# Antibody substitutions against a Veillonella RelE/ParE toxin

A loop lysine, offering both a positive charge and a long hydrocarbon stem, marks this site on a type II toxin-antitoxin RelE/ParE family toxin from Veillonella.

Target: MTIKTYTSIHTEKFNKELHQQILYVAMQFSKETALQVKENIQTAILNLQLHPYMGTTPKIRNLKDNDFRMLILNKIIIFYTVVEETKTIYLLSIVDQRQDYINILNGL

Starting antibody Fv: VH: QVELVQSGAEVKKPGESLKISCKGSGYTFTNFIIGWVRQAPGKGLEWMGEIDPLTGETEYSPSFQGQVTISADKSISTAYLQWSSLKASDTAMYYCARKGQYNPALAYWGQGTLVTVSS VL: DIALTQPASVSGSPGQSITISCTGTSSDDGLELGVSWYQQHPGKAPKLMIYEDSNRPSGVSNRFSGSKSGNTASLTISGLQAEDEADYYCSSRYIGIVITVFGGGTKLTVL

Here is the predicted structure of the unmutated complex.
């Protein structure tokens, strides 16, 4: 048996948020800059598939009772869950680190 | 090898302008946020703000908003901290620092630039 | 109003363990995005010792350990050595707005 990475599944919310971030960068700066941002995010997701528990758990009371994990990067935060029985990560939300995370997580 | 090299010490008078620099090497400059940290003589560390060198977007501590300008020139891998009119209270050591790859901590620091503002 | 509170000073003898505390102003507010610890010797730039509460960067001695419980983070230095004499700062980010905060700093004296 070969060593496998975890499968990633993108929620509709995650895909919408990612698209909006990439579109914003393309419109405000350039297509080249947007492609670089997209590649950096893709690389982060691949690393998460190799190390699914590298993110931290939320400490905020209402969020602590959920299985959410946060991959905190230098520019963004990826919210996800791990389903161990299927070796799958579910990508729930991706936000710029400047956003109100409480409101975003309450919408999950 | 990641390295941040800052411009040399400055001695200035109140009212003068100043722009100090921080050159990054050994990594892809635009992939990482650069922050600026002030340390007044004998005092603690104060976060001033940060810049995303890819986009030019900045964030400032409320204490420094409107007091300084943070900028970057990605073509020469250099971030800047700038004053339009220095005050004696701007006398301090100023550090640039880069975030780590997979964490928000300031993993790499420049050597510091001492700015002295006196009559 | 976000602040990280540290004791102004702490001391210990060579070989002992010491702990430096870092307390946020309200539960989970200033510590949710992970606490980092920095060591600064006189005249030198700070050095990252701990990130995300308990992780050591490559090259940092395992004598340094970090932990967090509730609204208080702790840096523990075991097997205290003379070169550990320095200022120590905790840092974290405020949830909802990109604001990084440093604690006021703790002077460690090795007797």
């Amino acid at each position: 048996m070969t060593i496998k990475t975890y499968t990633s599944i993108h929620t509709e919310k995650f895909n919408k948020e990612l698209h909006q971030q990439i579109l914003y960068v393309a419109m405000q700066f350039s297509k080249e800059t947007a492609l670089q941002v997209k590649e950096n995010i893709q690389t982060a997701i691949l690393n998460l598939q190799l190390h699914p528990y590298m993110g931290t758990t939320p400490k905020i009371r209402n969020l602590k009772d959920n299985d959410f994990r946060m991959l905190i990067l230098n520019k963004i935060i990826i919210f996800y869950t791990v389903v161990e029985e299927t070796k799958t990560i579910y990508l729930l939300s991706i936000v710029d680190q400047r956003q109100d995370y409480i409101n975003i997580l309450n919408g999950l | 090898q990641v390295e941040l090299v800052q411009s040399g010490a400055e001695v200035k008078k109140p009212g003068e302008s100043l722009k100090i620099s921080c050159k990054g090497s050994g990594y892809t400059f635009t992939n990482f946020i650069i922050g600026w940290v002030r340390q007044a003589p004998g005092k603690g560390l104060e976060w001033m703000g940060e810049i995303d060198p890819l986009t030019g977007e900045t964030e400032y501590s409320p204490s420094f908003q409107g007091q300084v300008t943070i900028s970057a020139d990605k073509s020469i891998s250099t971030a800047y901290l700038q004053w339009s009119s220095l005050k004696a209270s701007d006398t301090a050591m100023y550090y640039c620092a880069r975030k780590g790859q997979y964490n928000p901590a300031l993993a790499y620091w420049g050597q510091g630039t001492l700015v002295t503002v006196s009559s | 109003d976000i602040a990280l509170t540290q004791p102004a000073s702490v001391s210990g003898s060579p070989g002992q363990s010491i702990t430096i505390s870092c307390t946020g102003t309200s539960s989970d507010d200033g510590l949710e995005l992970g606490v980092s610890w920095y060591q600064q010797h006189p005249g030198k730039a700070p050095k990252l010792m701990i990130y995300e509460d308990s992780n050591r960067p490559s090259g940092v001695s395992n004598r340094f350990s970090g932990s967090k419980s509730g609204n208080t983070a702790s840096l523990t230095i075991s097997g205290l050595q003379a070169e550990d004499e320095a200022d120590y700062y905790c840092s974290s980010r405020y949830i909802g707005i990109v604001i990084t905060v440093f604690g006021g700093g703790t002077k460690l004296t090795v007797l």

That lysine is target Lys75. Antibody residues are labelled heavy or light, and numbering is sequential along each chain. All structures and binding effects here are computed, so treat them as plausible estimates rather than measurements.

## Glutamine in place of heavy Asn31, lysine in place of light Asn55

What do these substitutions do to the interaction? They are predicted to tighten it. In CDR-H1, the longer glutamine keeps the hydrogen bond to target Asn40, adds packing there, and bonds through its backbone to target Asn74. The CDR-L2 lysine reaches the backbone of target Met54, whereas asparagine had no lasting contact. Either could help, and both carry forward.

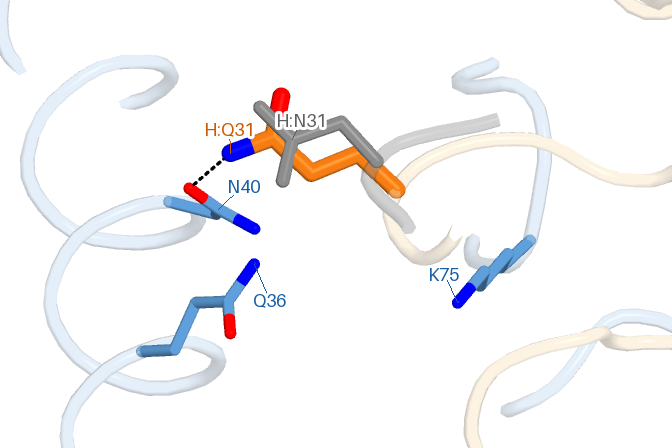
Glutamine in place of heavy Asn31, old side chain gray and new orange, with target Gln36, Asn40 and Lys75 in blue. These views use one predicted model apiece and draw its polar contacts as dashes; some don't hold up in repeat predictions, and the text doesn't count them.

## Valine in place of heavy Tyr102, serine in place of heavy Asn103

What would you expect from this CDR-H3 pair? Expect weaker binding, likely. The tyrosine rests against target Asn47, Met54 and Leu73, while the asparagine only grazes target Ile72. The design cannot be placed reliably, but valine is plausibly too short to cover the ring's patch.

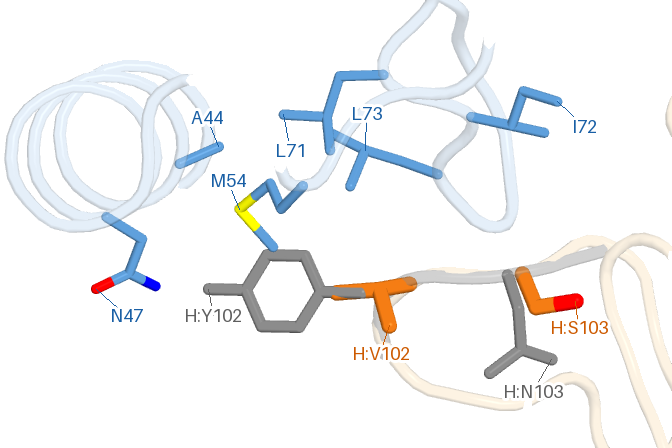
Valine and serine in place of heavy Tyr102 and Asn103, near target Asn47, Met54, Ile72 and Leu73.

## Tyrosine in place of heavy Gln31, tryptophan in place of heavy Thr55

Is this design a poorer binder than the running best? Yes, it is predicted to be far poorer. The glutamine bonds to target Asn40, and the CDR-H2 threonine lies against target Phe29. Two large rings may crowd these spots, though no dependable structure emerges to show it.

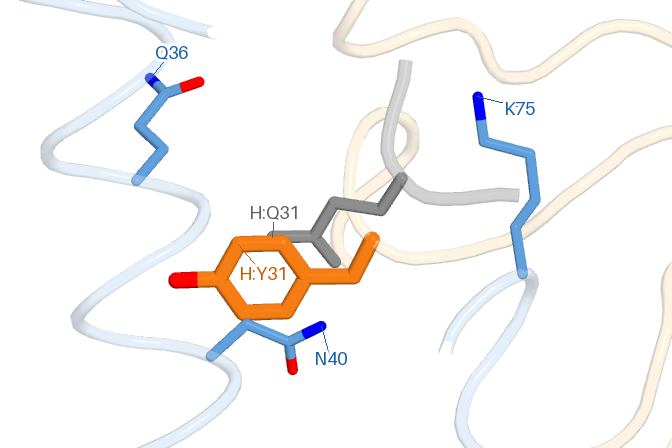
Tyrosine in place of heavy Gln31, near target Gln36, Asn40 and Lys75.

## Leucine in place of heavy Phe32, glycine in place of light Asp28

How does this design bind compared with the running best? More weakly, as modelled. The CDR-H1 leucine meets target Asn74 more closely than phenylalanine does, but heavy Gln31 and Lys99 lose their hydrogen bonds to that residue. In CDR-L1, glycine gives up the aspartate's contacts with target Arg61 and Tyr101.

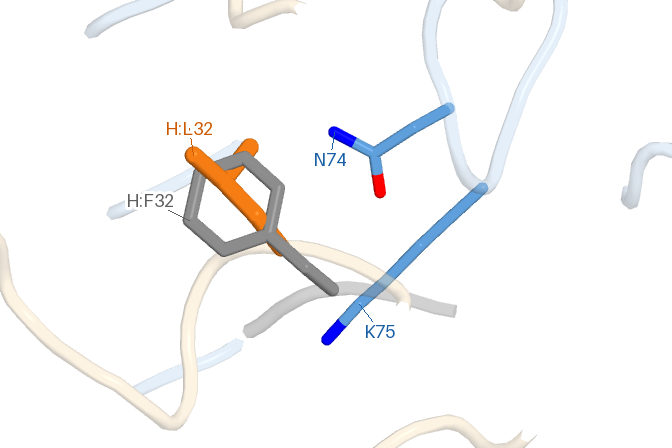
Leucine in place of heavy Phe32, near target Asn74 and Lys75.

## Asparagine in place of heavy Gln31, leucine in place of light Ile95

What's the verdict on this pair? Neutral: predicted binding is about unchanged. Asparagine keeps the hydrogen bonds to target Asn40 and Asn74, and the CDR-L3 leucine, like isoleucine, covers target Ile77, Gln97 and Tyr101. The salt bridge to target Arg98 passes from heavy Glu57 to heavy Glu50. Neither substitution is kept.

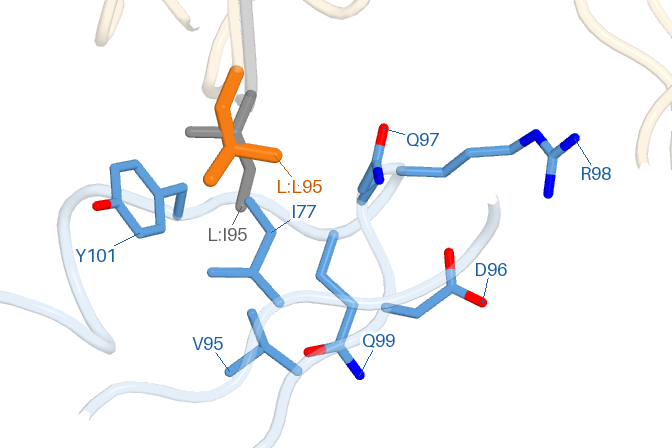
Leucine in place of light Ile95, near target Ile77, Gln97 and Tyr101.

## Tyrosine in place of heavy Glu57, glutamine in place of light Arg93

What happens to the interaction here? Nothing notable is predicted. Tyrosine trades a hydrogen bond to target Tyr24 and a salt bridge to target Arg98 for packing against that arginine, which may compensate. The CDR-L3 glutamine loses a hydrogen bond to target Gln97. The running best stands.

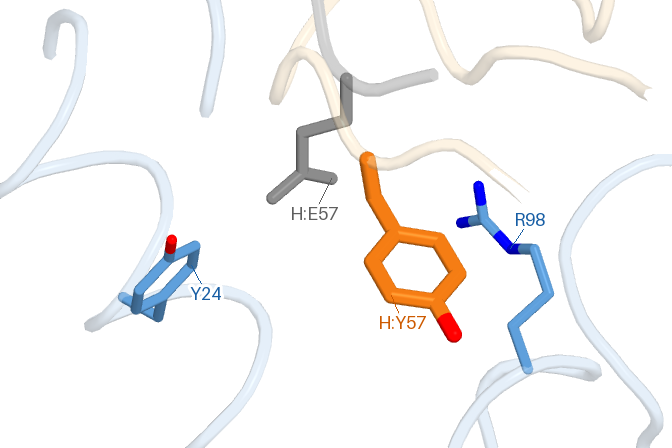
Tyrosine in place of heavy Glu57, near target Tyr24 and Arg98.

## Phenylalanine in place of both heavy Leu54 and light Leu31

What would you expect from these two rings? Expect much weaker binding. Heavy Leu54 touches target Thr33, and light Leu31 nestles among target Ile60, Met70 and Phe79. Phenylalanine is also hydrophobic but may be the wrong shape at either spot; the new contacts are uncertain.

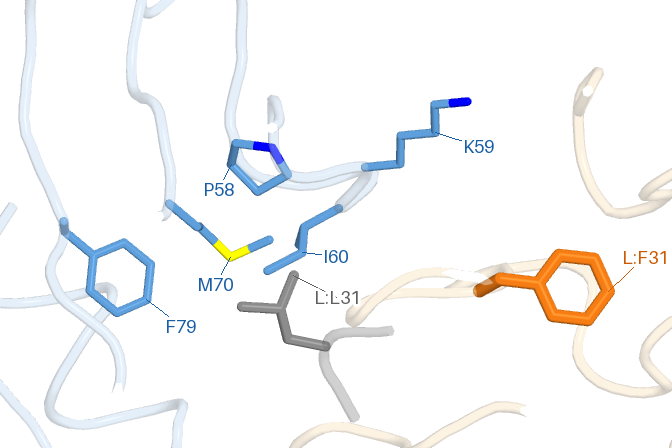
Phenylalanine in place of light Leu31, laid onto the earlier design's pose near target Ile60, Met70 and Phe79.

## Asparagine in place of heavy Gln31, glutamate in place of heavy Gln101

Is this a poorer binder than the running best? No, it is computed to be about equivalent. Asparagine loses packing against target Asn40 but adds a hydrogen bond to target Gln36. Heavy position 101 only skims target Leu73 and Asn74, charged or not. Neither substitution carries forward.

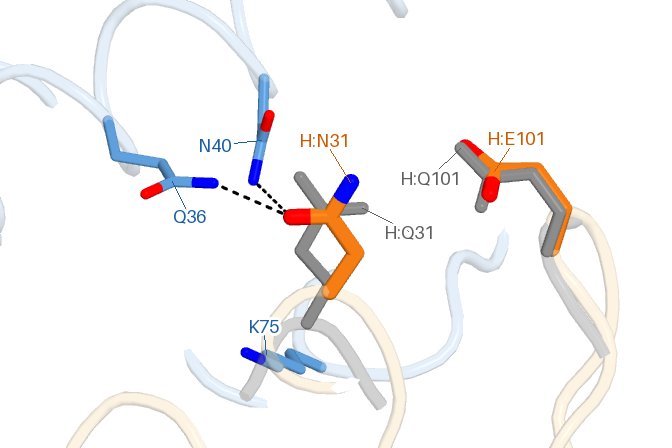
Asparagine and glutamate in place of heavy Gln31 and Gln101, with target Gln36, Asn40 and Lys75.

## Isoleucine in place of heavy Gln31, glutamine in place of heavy Asn103

How does this design compare with the running best? It is predicted to bind far more tightly. Local contacts do not explain why: isoleucine drops target Asn40, keeping only the backbone bond to target Asn74, and heavy position 103 still just brushes target Ile72. The interface may settle differently, since heavy Thr55, Thr58 and Lys99 gain hydrogen bonds to target Lys75, Arg98 and Ile72 respectively, while other contacts lapse. Both substitutions are kept.

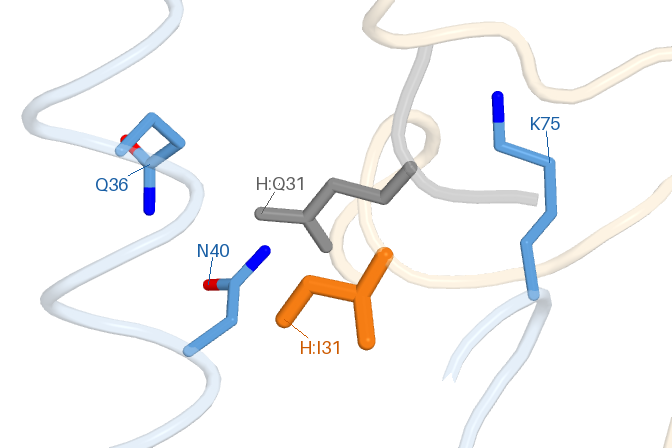
Isoleucine in place of heavy Gln31, near target Gln36, Asn40 and Lys75.

## Proline in place of heavy Tyr102, lysine in place of light Glu52

What's the verdict here? Unfavourable, with far weaker predicted binding. The tyrosine spans target Ala44, Met54, Leu71 and Leu73 and hydrogen-bonds to target Asn47. Proline removes that ring and constrains the backbone, while lysine reverses a charge beside target Thr56. Either could hurt, and the design has no trustworthy placement.

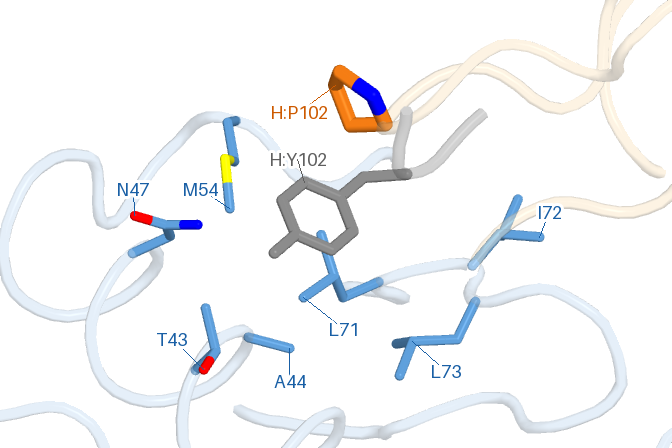
Proline in place of heavy Tyr102, laid onto the earlier design's pose near target Ala44, Asn47, Met54 and Leu73.

## Aspartate in place of light Gly30, tyrosine in place of light Leu31

What does this CDR-L1 pair do to the interaction? It tightens the modelled interaction. Where glycine hardly meets the target, aspartate packs against target Ile60 and Ile102 and bonds through its backbone to target Tyr101. Tyrosine leaves the leucine's partner, target Met70, but lies against target Tyr101 and Ile102 and hydrogen-bonds to target Asp100. Fuller coverage of this stretch probably helps, and both carry forward.

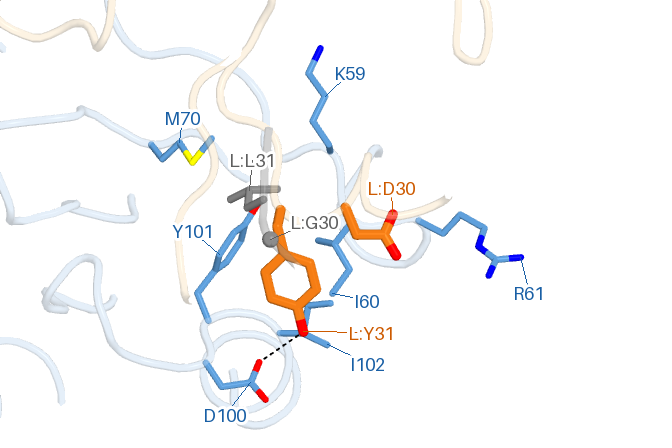
Aspartate and tyrosine in place of light Gly30 and Leu31, near target Ile60, Asp100, Tyr101 and Ile102.

## Isoleucine in place of heavy Thr55, histidine in place of light Gly96

What would you expect of this design? Expect weaker binding, probably. Isoleucine still touches target Phe29 but has no hydroxyl to bond with target Lys75, whose salt bridge shifts from heavy Asp52 to heavy Glu59. Histidine loses glycine's backbone bond to target Gln97, perhaps because a side chain hinders close approach.

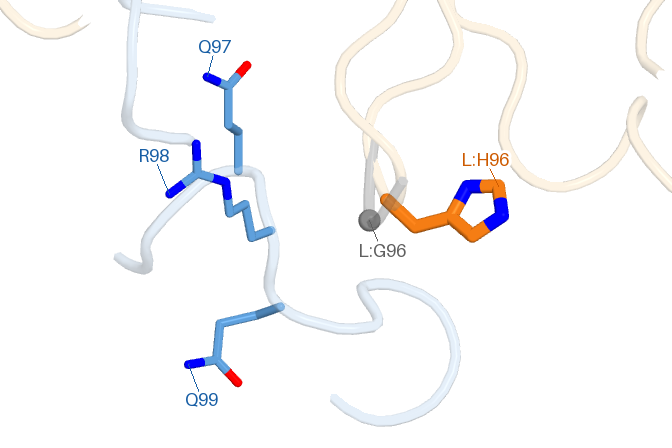
Histidine in place of light Gly96, near target Gln97, Arg98 and Gln99.

## Glutamate in place of heavy Ile33, leucine in place of light Ile95

Is this design poorer than the running best? No, predicted binding is similar. Glutamate swaps packing against target Lys75 for a salt bridge, and heavy Glu50 adds another, possibly offsetting those lost by heavy Asp52 and Glu57. Leucine keeps target Gln97 and Tyr101 but loses Ile77. Neither is kept.

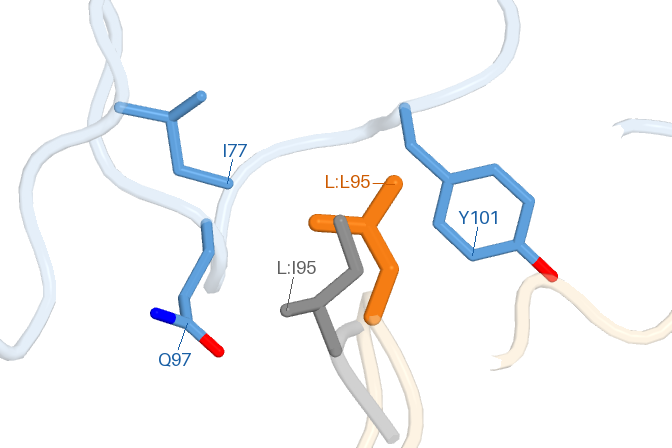
Leucine in place of light Ile95, near target Ile77, Gln97 and Tyr101.

## Arginine in place of heavy Glu57, tyrosine in place of light Leu33

How does this design bind relative to the running best? Far more weakly, by prediction. Arginine forfeits the salt bridge to target Lys75 and brings positive charge beside target Arg98, a likely repulsion. Tyrosine stays against target Ile72 but exchanges target Met70 for Thr56, which may also cost.

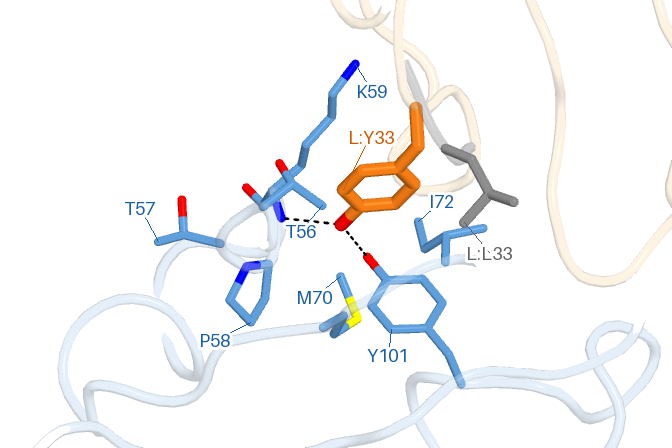
Tyrosine in place of light Leu33, near target Thr56, Met70 and Ile72.

## Serine in place of heavy Thr55, isoleucine in place of light Asp30

What's the verdict on these substitutions? Unfavourable: computed binding is much weaker. Serine keeps target Phe29 but, despite its hydroxyl, loses the bond to target Lys75, as heavy Asp52 loses its salt bridge. Isoleucine holds target Ile102 but not Ile60 or Tyr101, and light Tyr31 lets go of target Asp100.

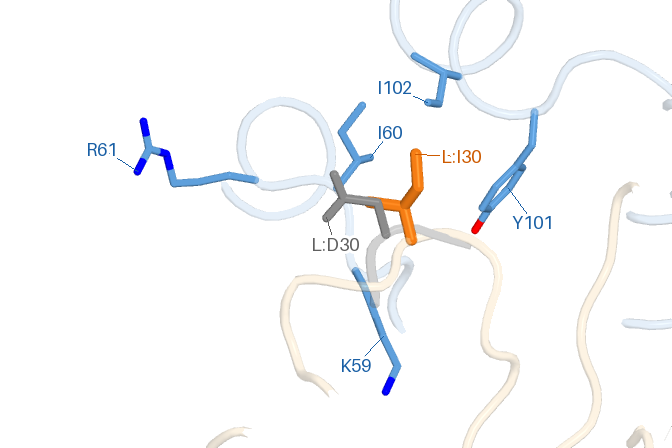
Isoleucine in place of light Asp30, near target Ile60, Tyr101 and Ile102.

## What this target wants

The best design carries heavy Ile31 and Gln103 with light Asp30, Tyr31 and Lys55, and is predicted to bind far better than the start.

Its sequence: VH: QVELVQSGAEVKKPGESLKISCKGSGYTFTIFIIGWVRQAPGKGLEWMGEIDPLTGETEYSPSFQGQVTISADKSISTAYLQWSSLKASDTAMYYCARKGQYQPALAYWGQGTLVTVSS VL: DIALTQPASVSGSPGQSITISCTGTSSDDDYELGVSWYQQHPGKAPKLMIYEDSKRPSGVSNRFSGSKSGNTASLTISGLQAEDEADYYCSSRYIGIVITVFGGGTKLTVL

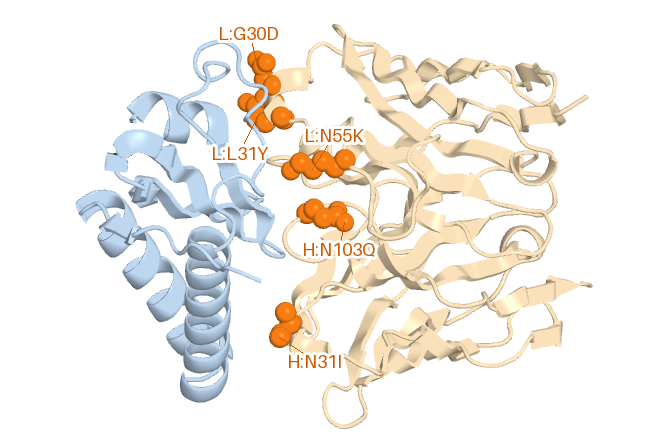
The final complex, target pale blue and binder pale orange, with side chains that differ from the start as orange spheres.

The predictions favour acidic and hydrogen-bonding partners around target Lys75 (heavy Asp52, Thr55 and Glu57) and an acid, heavy Glu59, beside target Arg98. They favour a broad aromatic ring at heavy 102, with heavy 31 and 33 holding target Asn74 through their backbones. On the light chain, they favour aspartate and tyrosine at 30 and 31 against target Asp100 to Ile102, aliphatic side chains at 33 and 95, a long hydrogen-bond donor at 55, and glycine at 96.

Because substitutions come in pairs, the cautions are inferences. The predictions argue against removing the heavy Tyr102 ring, replacing heavy Thr55, stripping aspartates from CDR-L1, adding large rings at heavy 31 or 54, and placing positive charge near target Arg98.